Designing a minibinder against a ChrB C-terminal domain-containing protein

The surface covered here consists of several loops, parts of neighbouring helices and a little of a strand, with a mixture of charged, polar and hydrophobic side chains. It belongs to a ChrB C-terminal domain-containing protein from a Deltaproteobacteria bacterium, and the sequence shown may be just one domain. The binder is a helical protein of 73 residues. Every structure and outcome below is a computer prediction, and none comes from an experiment.

Target sequence: MKTKTVYKFLMFVACLWSMTPNSFCGGRQVFATWDSFEVDKCASIWLIKRFIDPSAMFQFHPKGTHITEGIPFDVPDGNLSRNATKSSFEVLLEHYRLNDPALKKIGQVIHDIEINSWGRKKYKESLKVERDIMDIITRNHSDRDVLLEKAIKYFDQLYKEFDSSGRKTPLQ

Starting binder sequence: DLKEKILKLLKEFFGEKNPEVYEIFKELIEEAFKNGYDDYEDVFEDVQAKLQDDWELFDEFKAFRRAWIKLEE

The predicted pose of the binder on its target:
């Protein structure tokens, strides 16, 4: 009801009622990462939940763990991970071919925060977003569920603001 | 003067609580200046690029970058 009913898995009828709540069962993917939080990871989780797979499950491992199950993201051993020129958020946008102008704007803000963090910020929002998310992380570090709930709500609002304020450079 | 300012903040940030990290970053910063970088943005971008494969040090350097940015405000 809350999520759009999109039945793309009709040829997976055998999986409909043989649910395994792990890596893949009836369309649920398990994304795995470390339990250390930064702006990039919070934004990446929001992106996965809102635009990649709303039914995704998340597994969080101690920092430094080599992740061997699920879909690793924002860790050294995965393909969905930051590099010298892109945040993990931007890698996810590219991998899943997300072309939404507001998402690209958020990606540029995350880039300012996580990759271009020493230079003059290209976007006026970058300093505010960094402060607000780091405050959420700091205040809620002992309660991951509350941390993520607040961060997701923050990015929901940021997305609405970028989407509603009009985009100066449409994605083409 | 720029190098001395950076190294002073680095020592204040890491020197007592994580001297091993302090020494690693000090060496990378000094190398960047020796290689001709003379703007803090270029120096720190060079250091960050060398930390790409060590995610723990990368995260520690991000924390230091946030301290530096706060000081520059």
């Amino acid at each position: 009801m809350k999520t759009k009913t999109v039945y793309k898995f009709l040829m997976f009828v055998a999986c409909l009622w043989s649910m395994t709540p792990n890596s893949f069962c009836g369309g649920r993917q398990v994304f795995a990462t470390w339990d250390s939080f930064e702006v990039d990871k919070c934004a990446s989780i929001w992106l996965i939940k809102r635009f990649i797979d709303p039914s995704a499950m998340f597994q969080f491992h101690p920092k430094g763990t080599h992740i061997t199950e699920g879909i690793p993201f924002d860790v050294p051993d995965g393909n969905l991970s930051r590099n010298a020129t892109k945040s993990s958020f931007e890698v996810l946008l590219e991998h899943y071919r997300l072309n939404d102008p507001a998402l690209k704007k958020i990606g540029q803000v995350i880039h300012d925060i996580e990759i271009n963090s020493w230079g003059r910020k290209k976007y006026k929002e970058s300093l505010k977003v960094e402060r607000d998310i780091m405050d959420i992380i700091t205040r809620n570090h002992s309660d991951r569920d509350v941390l993520l709930e607040k961060a997701i709500k923050y990015f929901d609002q940021l997305y609405k603001e970028f989407d509603s304020s009009g985009r100066k450079t449409p994605l083409q | 003067d720029l190098k001395e300012k950076i190294l002073k903040l680095l020592k204040e940030f890491f020197g007592e609580k994580n001297p091993e990290v302090y020494e690693i970053f000090k060496e990378l910063i000094e190398e960047a200046f020796k290689n001709g970088y003379d703007d803090y943005e270029d120096v720190f971008e060079d250091v960050q690029a060398k930390l790409q494969d060590d995610w723990e040090l990368f995260d520690e350097f991000k924390a230091f970058r946030r301290a530096w940015i706060k000081l520059e405000e």

Each variant is made from the best design so far and compared with it. Substitutions are always in the binder.

What does valine in place of Phe44 do? This phenylalanine sits in the binder's third helix, and its contacts are unknown because the starting design has no reliable placement on the target. Predicted binding is unchanged. The variant's placement is just as uncertain, so little can be learned about the smaller side chain, and it is not kept.

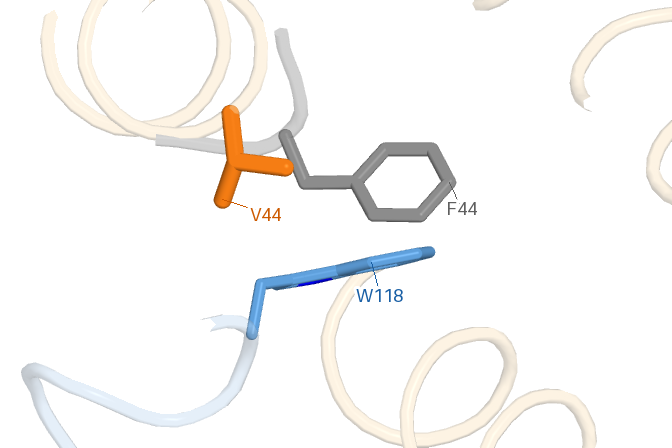
Valine in place of Phe44 with the target's Trp118, showing the old side chain in gray, the new one in orange and the target in blue. These views use one predicted model apiece and draw its polar contacts as dashes; only those that persist from model to model count as bonds in the text.

How about histidine in place of Trp55? The tryptophan, in the fourth helix, also has no dependable contacts yet. Here predicted binding is reduced. The binder still fails to dock convincingly, so it is only a guess that the smaller, more polar ring gives up useful surface.

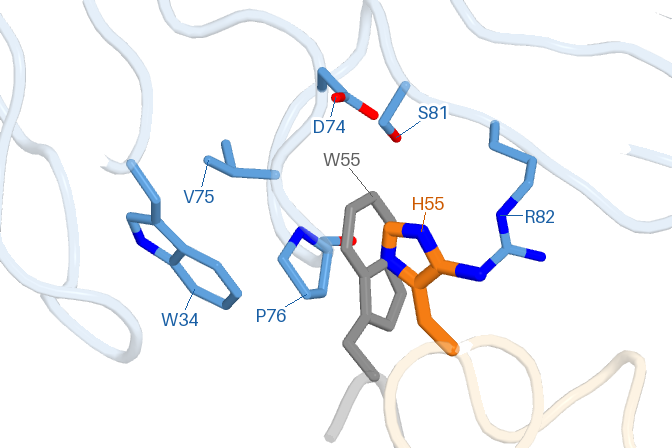
Histidine in place of Trp55, with the target's Trp34, Asp74, Val75, Pro76, Ser81 and Arg82.

What follows from methionine in place of Glu41 together with leucine in place of Phe64? These lie in the third and fourth helices respectively, with no known partners. The pair leaves predicted binding where it was. No trustworthy pose emerges, and the starting design stays.

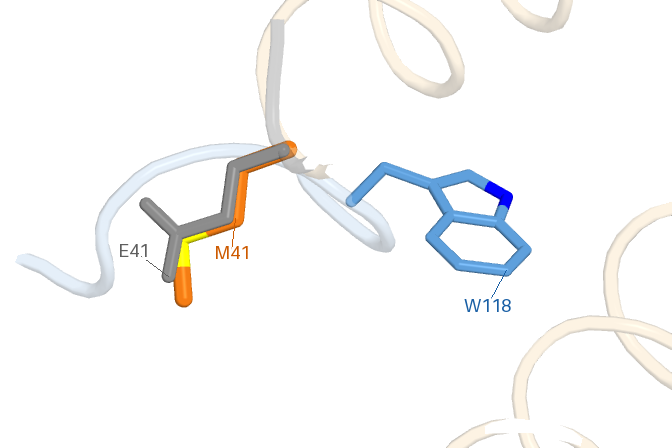
Methionine in place of Glu41 with the target's Trp118, the old binder laid onto the new pose.

And leucine in place of Phe61? This is another fourth-helix ring whose contacts cannot be assigned. Predicted binding is improved, and the variant becomes the best design so far. The binder now takes a definite position, with Leu61 against the target's Trp118. Leucine is hydrophobic but smaller than phenylalanine, and may leave the tryptophan room to settle in.

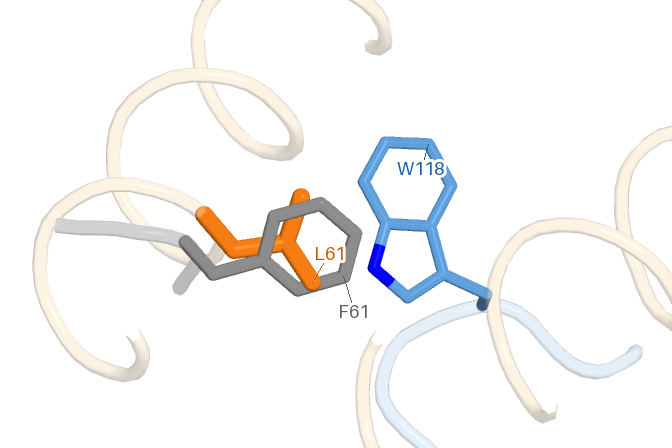
Leucine in place of Phe61, with the target's Trp118.

What is the effect of glycine in place of Trp55? In the docked design, this tryptophan lies against the target's Asp74, Val75, Pro76, Ser81 and Arg82. Predicted binding is greatly reduced. The pose becomes unreliable, probably because glycine has no side chain to cover that broad patch and also tends to destabilize helices. Trp55 stays.

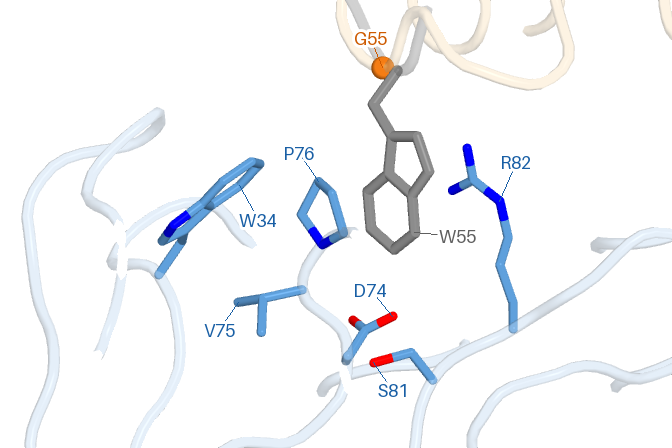
Glycine in place of Trp55, laid onto the earlier design's pose, with the target's Trp34, Asp74, Val75, Pro76, Ser81 and Arg82.

What does isoleucine in place of Arg66 bring? From the fourth helix, the arginine forms salt bridges with the target's Glu38 and Glu130 and rests against its Met134. The result is reduced predicted binding. Docking is no longer dependable, plausibly because a short hydrocarbon side chain cannot pair with either glutamate.

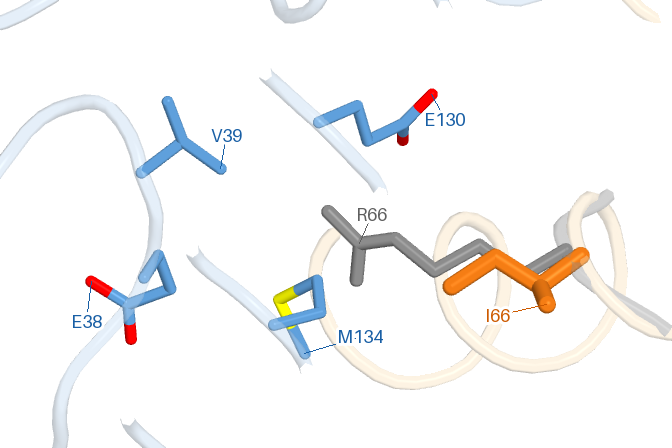
Isoleucine in place of Arg66, with the target's Glu38, Val39, Glu130 and Met134.

How does methionine in place of Phe44 fare alongside aspartate in place of Arg66? Phe44 touches the target's Trp118, while Arg66 holds the two salt bridges. Predicted binding is reduced, and the variant has no clear placement. Aspartate would bring negative charge toward the target's glutamates, which makes it the likelier cause, although the two substitutions are not separated here.

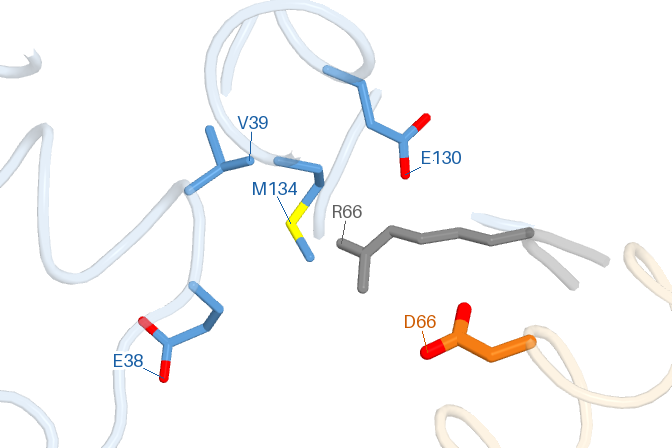
Aspartate in place of Arg66, with the target's Glu38, Val39, Glu130 and Met134.

What about lysine in place of Arg66? The contacts at stake are again the target's Glu38, Glu130 and Met134. This too reduces predicted binding and leaves the pose in doubt. Positive charge alone seems insufficient: arginine reaches farther, and its flat tip can donate hydrogen bonds in several directions. Arg66 is retained.

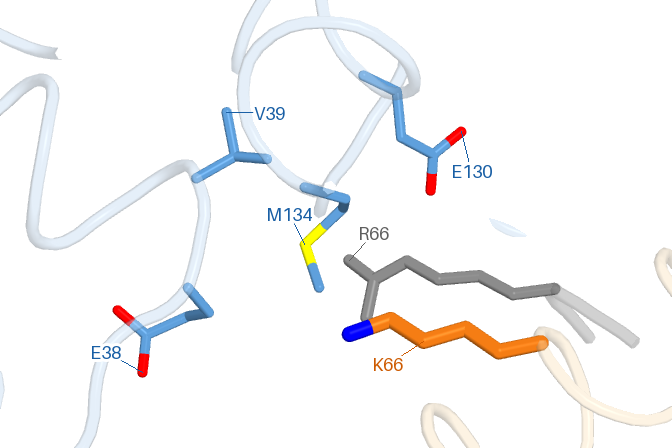
Lysine in place of Arg66, with the target's Glu38, Val39, Glu130 and Met134.

What happens with lysine in place of Asp59? This fourth-helix aspartate only grazes the target's Lys63 and Arg82. There is a large reduction in predicted binding, with no credible pose left. Both target neighbours are positive, so reversing the charge probably turns attraction into repulsion, which can act even where direct contact is light.

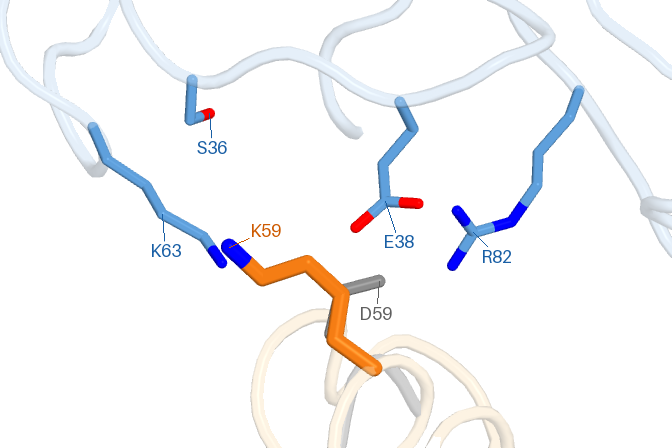
Lysine in place of Asp59, laid onto the earlier design's pose, with the target's Ser36, Glu38, Lys63 and Arg82.

How does histidine in place of Glu41 compare? The glutamate forms a salt bridge with the target's Arg120. Predicted binding is improved, making this the best design so far. His41 lies against Arg120 and hydrogen-bonds to the backbone of the target's Trp118, while the binder's Gln48 loses its bond to the backbone of the target's Ile115. A compact polar ring may fit this loop more closely than the carboxylate does.

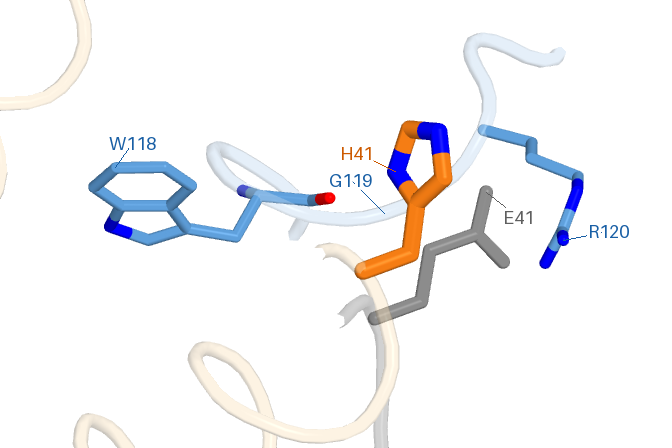
Histidine in place of Glu41, with the target's Trp118, Gly119 and Arg120.

What comes of glycine in place of Tyr40 with lysine in place of Arg65? Tyr40, in the third helix, touches the target's Trp118. Arg65, in the fourth, lies against the target's Ser117 and Trp118, hydrogen-bonds to the Ser117 backbone and pairs with Glu130, close to the like-charged Lys121. Together the substitutions sharply reduce predicted binding. Lys65 keeps all these contacts, whereas Gly40 makes no lasting one. That points toward the missing tyrosine without proving it responsible.

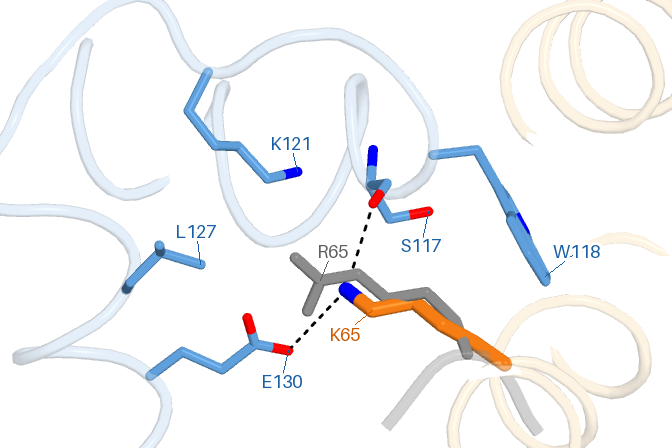
Lysine in place of Arg65, with the target's Ser117, Trp118, Lys121, Leu127 and Glu130.

What of glutamine in place of both Tyr40 and Leu61? Each of the old side chains presses on the target's Trp118. Predicted binding is reduced. Gln40 has no consistent partner, and Gln61 hydrogen-bonds to the tryptophan instead of packing against it. Elsewhere the binder's Lys62 gains a salt bridge with the target's Glu38, and Asp59 loses one with the target's Arg82. Hydrophobic cover seems to suit the tryptophan better, though either substitution could be responsible.

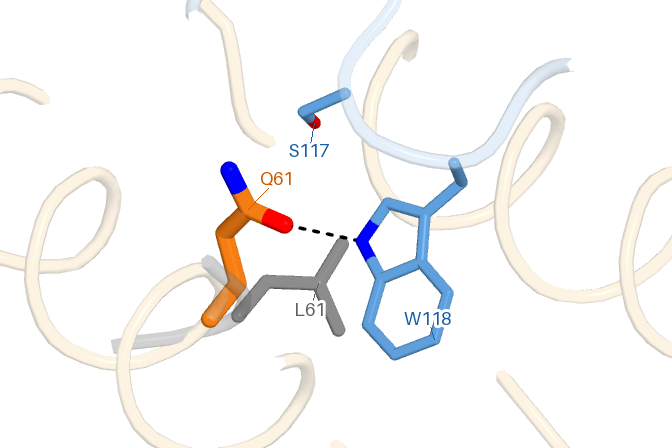
Glutamine in place of Leu61, with the target's Ser117 and Trp118.

How do arginine in place of Phe44 and aspartate in place of Phe58 work out? Phe44 meets the target's Trp118, and Phe58, in the fourth helix, lies against the target's Arg82. Predicted binding is much reduced, and the binder no longer docks reliably. Replacing two rings with charges probably costs packing and may unsettle the binder's fold, but the share of each is unknown.

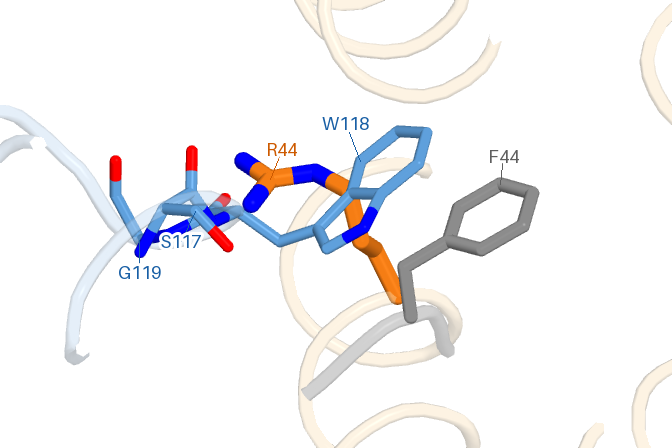
Arginine in place of Phe44, laid onto the earlier design's pose, with the target's Ser117, Trp118 and Gly119.

What does asparagine in place of Glu45 change? This third-helix glutamate touches the target's Trp118 and Gly119. Predicted binding is essentially unchanged, so Glu45 stays. Asn45 touches Trp118 and hydrogen-bonds to its backbone, and Gln48 regains its bond to the target's Ile115. However, Asp59 and Arg66 lose their salt bridges with the target's Arg82 and Glu130, so gains and losses may cancel.

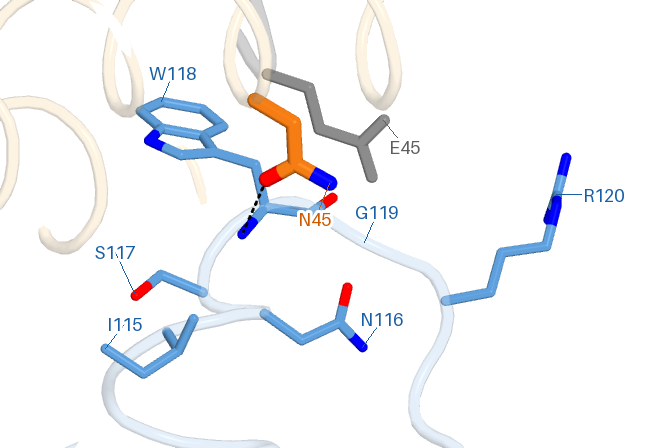
Asparagine in place of Glu45, with the target's loop residues Asn116 to Arg120 and Ile115.

And tryptophan in place of Glu45? The glutamate's partners are still the target's Trp118 and Gly119. This time predicted binding is reduced. Trp45 merely brushes the target's Ile115, Asn116, Trp118 and Gly119. The binder's Asp39 loses a salt bridge with the target's Arg120, and Gln48 trades a hydrogen bond to the target's Ser117 for one to Ile115. The bulky ring apparently finds no pocket and may shift its neighbours.

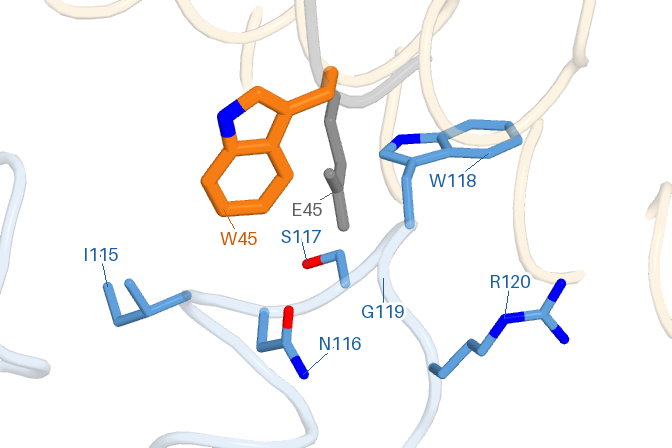
Tryptophan in place of Glu45, with the target's Ile115, Asn116, Ser117, Trp118, Gly119 and Arg120.

What results from tyrosine in place of His41? The histidine bonds to the backbone of the target's Trp118 and lies against its Arg120. The substitution reduces predicted binding. Tyr41 touches Gly119 and Arg120 but makes no backbone bond, and the binder's Glu45 comes away from Trp118. The longer ring may sit less snugly on this loop, and His41 remains.

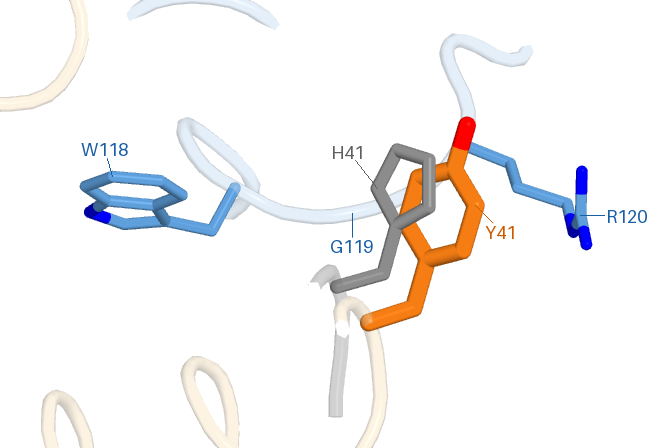
Tyrosine in place of His41, with the target's Trp118, Gly119 and Arg120.

What do lysine in place of Gln52 and glutamate in place of Asp59 do together? Gln52, in a binder loop, touches the target's Ala84, and Asp59 by now forms salt bridges with the target's Lys63 and Arg82. Predicted binding is improved, and both substitutions pass into the best design so far. Lys52 hardly reaches Ala84, while Glu59 keeps only the Arg82 bridge and approaches the target's like-charged Glu38.

Those contacts do not explain the gain, which may come from a small shift of the interface. The binder's Gln48 and Phe58 engage the target's Ile115, and Leu61 gains a backbone hydrogen bond with Trp118. His41 loses its own bond to Trp118, so that bond appears dispensable, and Glu45 also leaves the tryptophan.

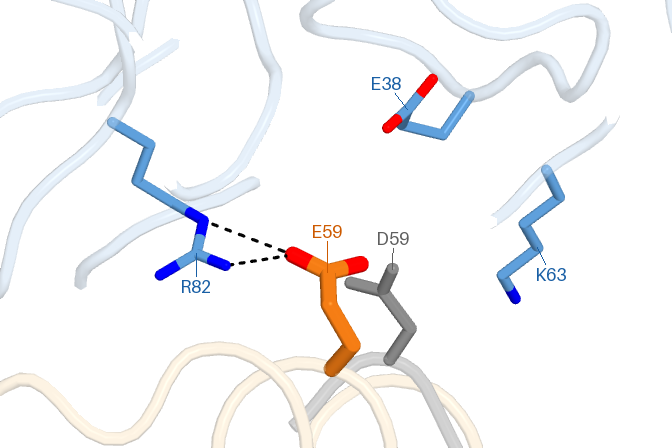
Glutamate in place of Asp59, with the target's Glu38, Lys63 and Arg82.

How about methionine in place of Phe44 with tyrosine in place of Trp68? Both old rings, from the third and fourth helices, lie against the target's Trp118. The pair improves predicted binding and is kept. Met44 and Tyr68 both stay on Trp118, the binder's Lys62 now touches the target's Ser117, and Gln48 and Phe58 let go of Ile115. A flexible chain and a smaller ring may fit around the tryptophan more easily, though neither can be credited alone.

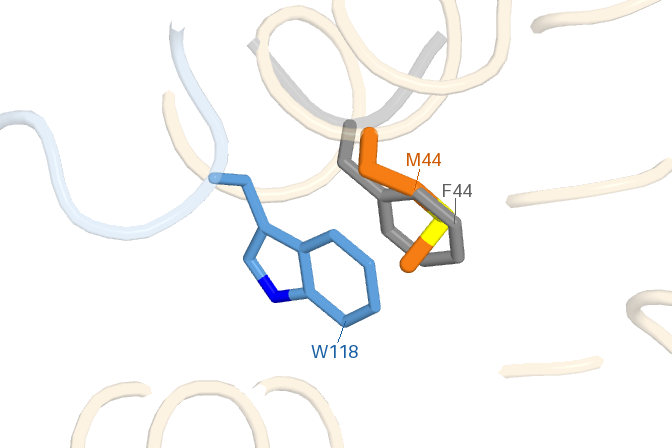
Methionine in place of Phe44, with the target's Trp118.

That variant is the best design overall. It carries His41, Met44, Lys52, Glu59, Leu61 and Tyr68, its interface is modelled with confidence, and its predicted binding is greatly improved over the start.

Final binder sequence: DLKEKILKLLKEFFGEKNPEVYEIFKELIEEAFKNGYDDYHDVMEDVQAKLKDDWELFEELKAFRRAYIKLEE

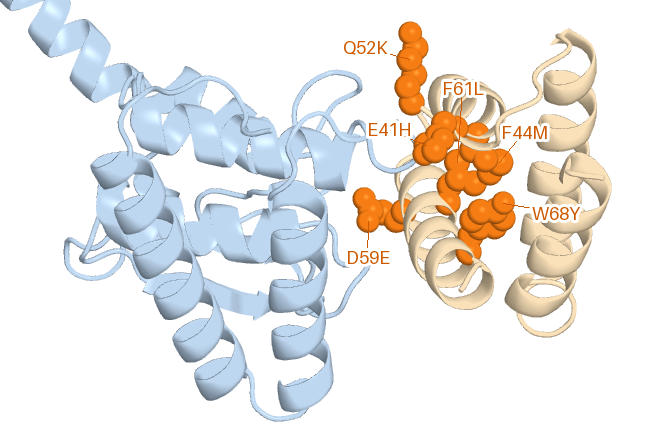
The whole final complex, with the target in pale blue, the binder in pale orange and the side chains that differ from the start as orange spheres.

So what does this target want from a binder? The predictions favor a hydrophobic cradle for its Trp118, built from the binder's Tyr40, Met44, Leu61, Phe64 and Tyr68, with Arg65 alongside. Bigger is not always better here, since leucine outperforms phenylalanine at position 61. They also favor a large aromatic side chain at binder position 55, covering the target's Asp74 to Pro76, Ser81 and Arg82, with Phe58 next to it.

Around these patches, the predictions favor matching charges: an acid at binder position 59 for the target's Arg82, and arginine specifically at 66 for its Glu130. In the final model, the binder's Arg65 also pairs with Glu130, Lys62 with the target's Glu114, and Asp39 and Asp42 with its Arg120. Along the target loop holding Trp118, modest polar side chains do best, with histidine at binder position 41 and glutamate or asparagine at 45.

The predictions argue against shrinking Trp55, putting positive charge at 59, replacing Arg66 even with lysine, and adding tyrosine at 41 or tryptophan at 45. On the less certain evidence of paired substitutions, they also discourage glycine, glutamine or charged side chains in place of the binder's hydrophobic interface residues.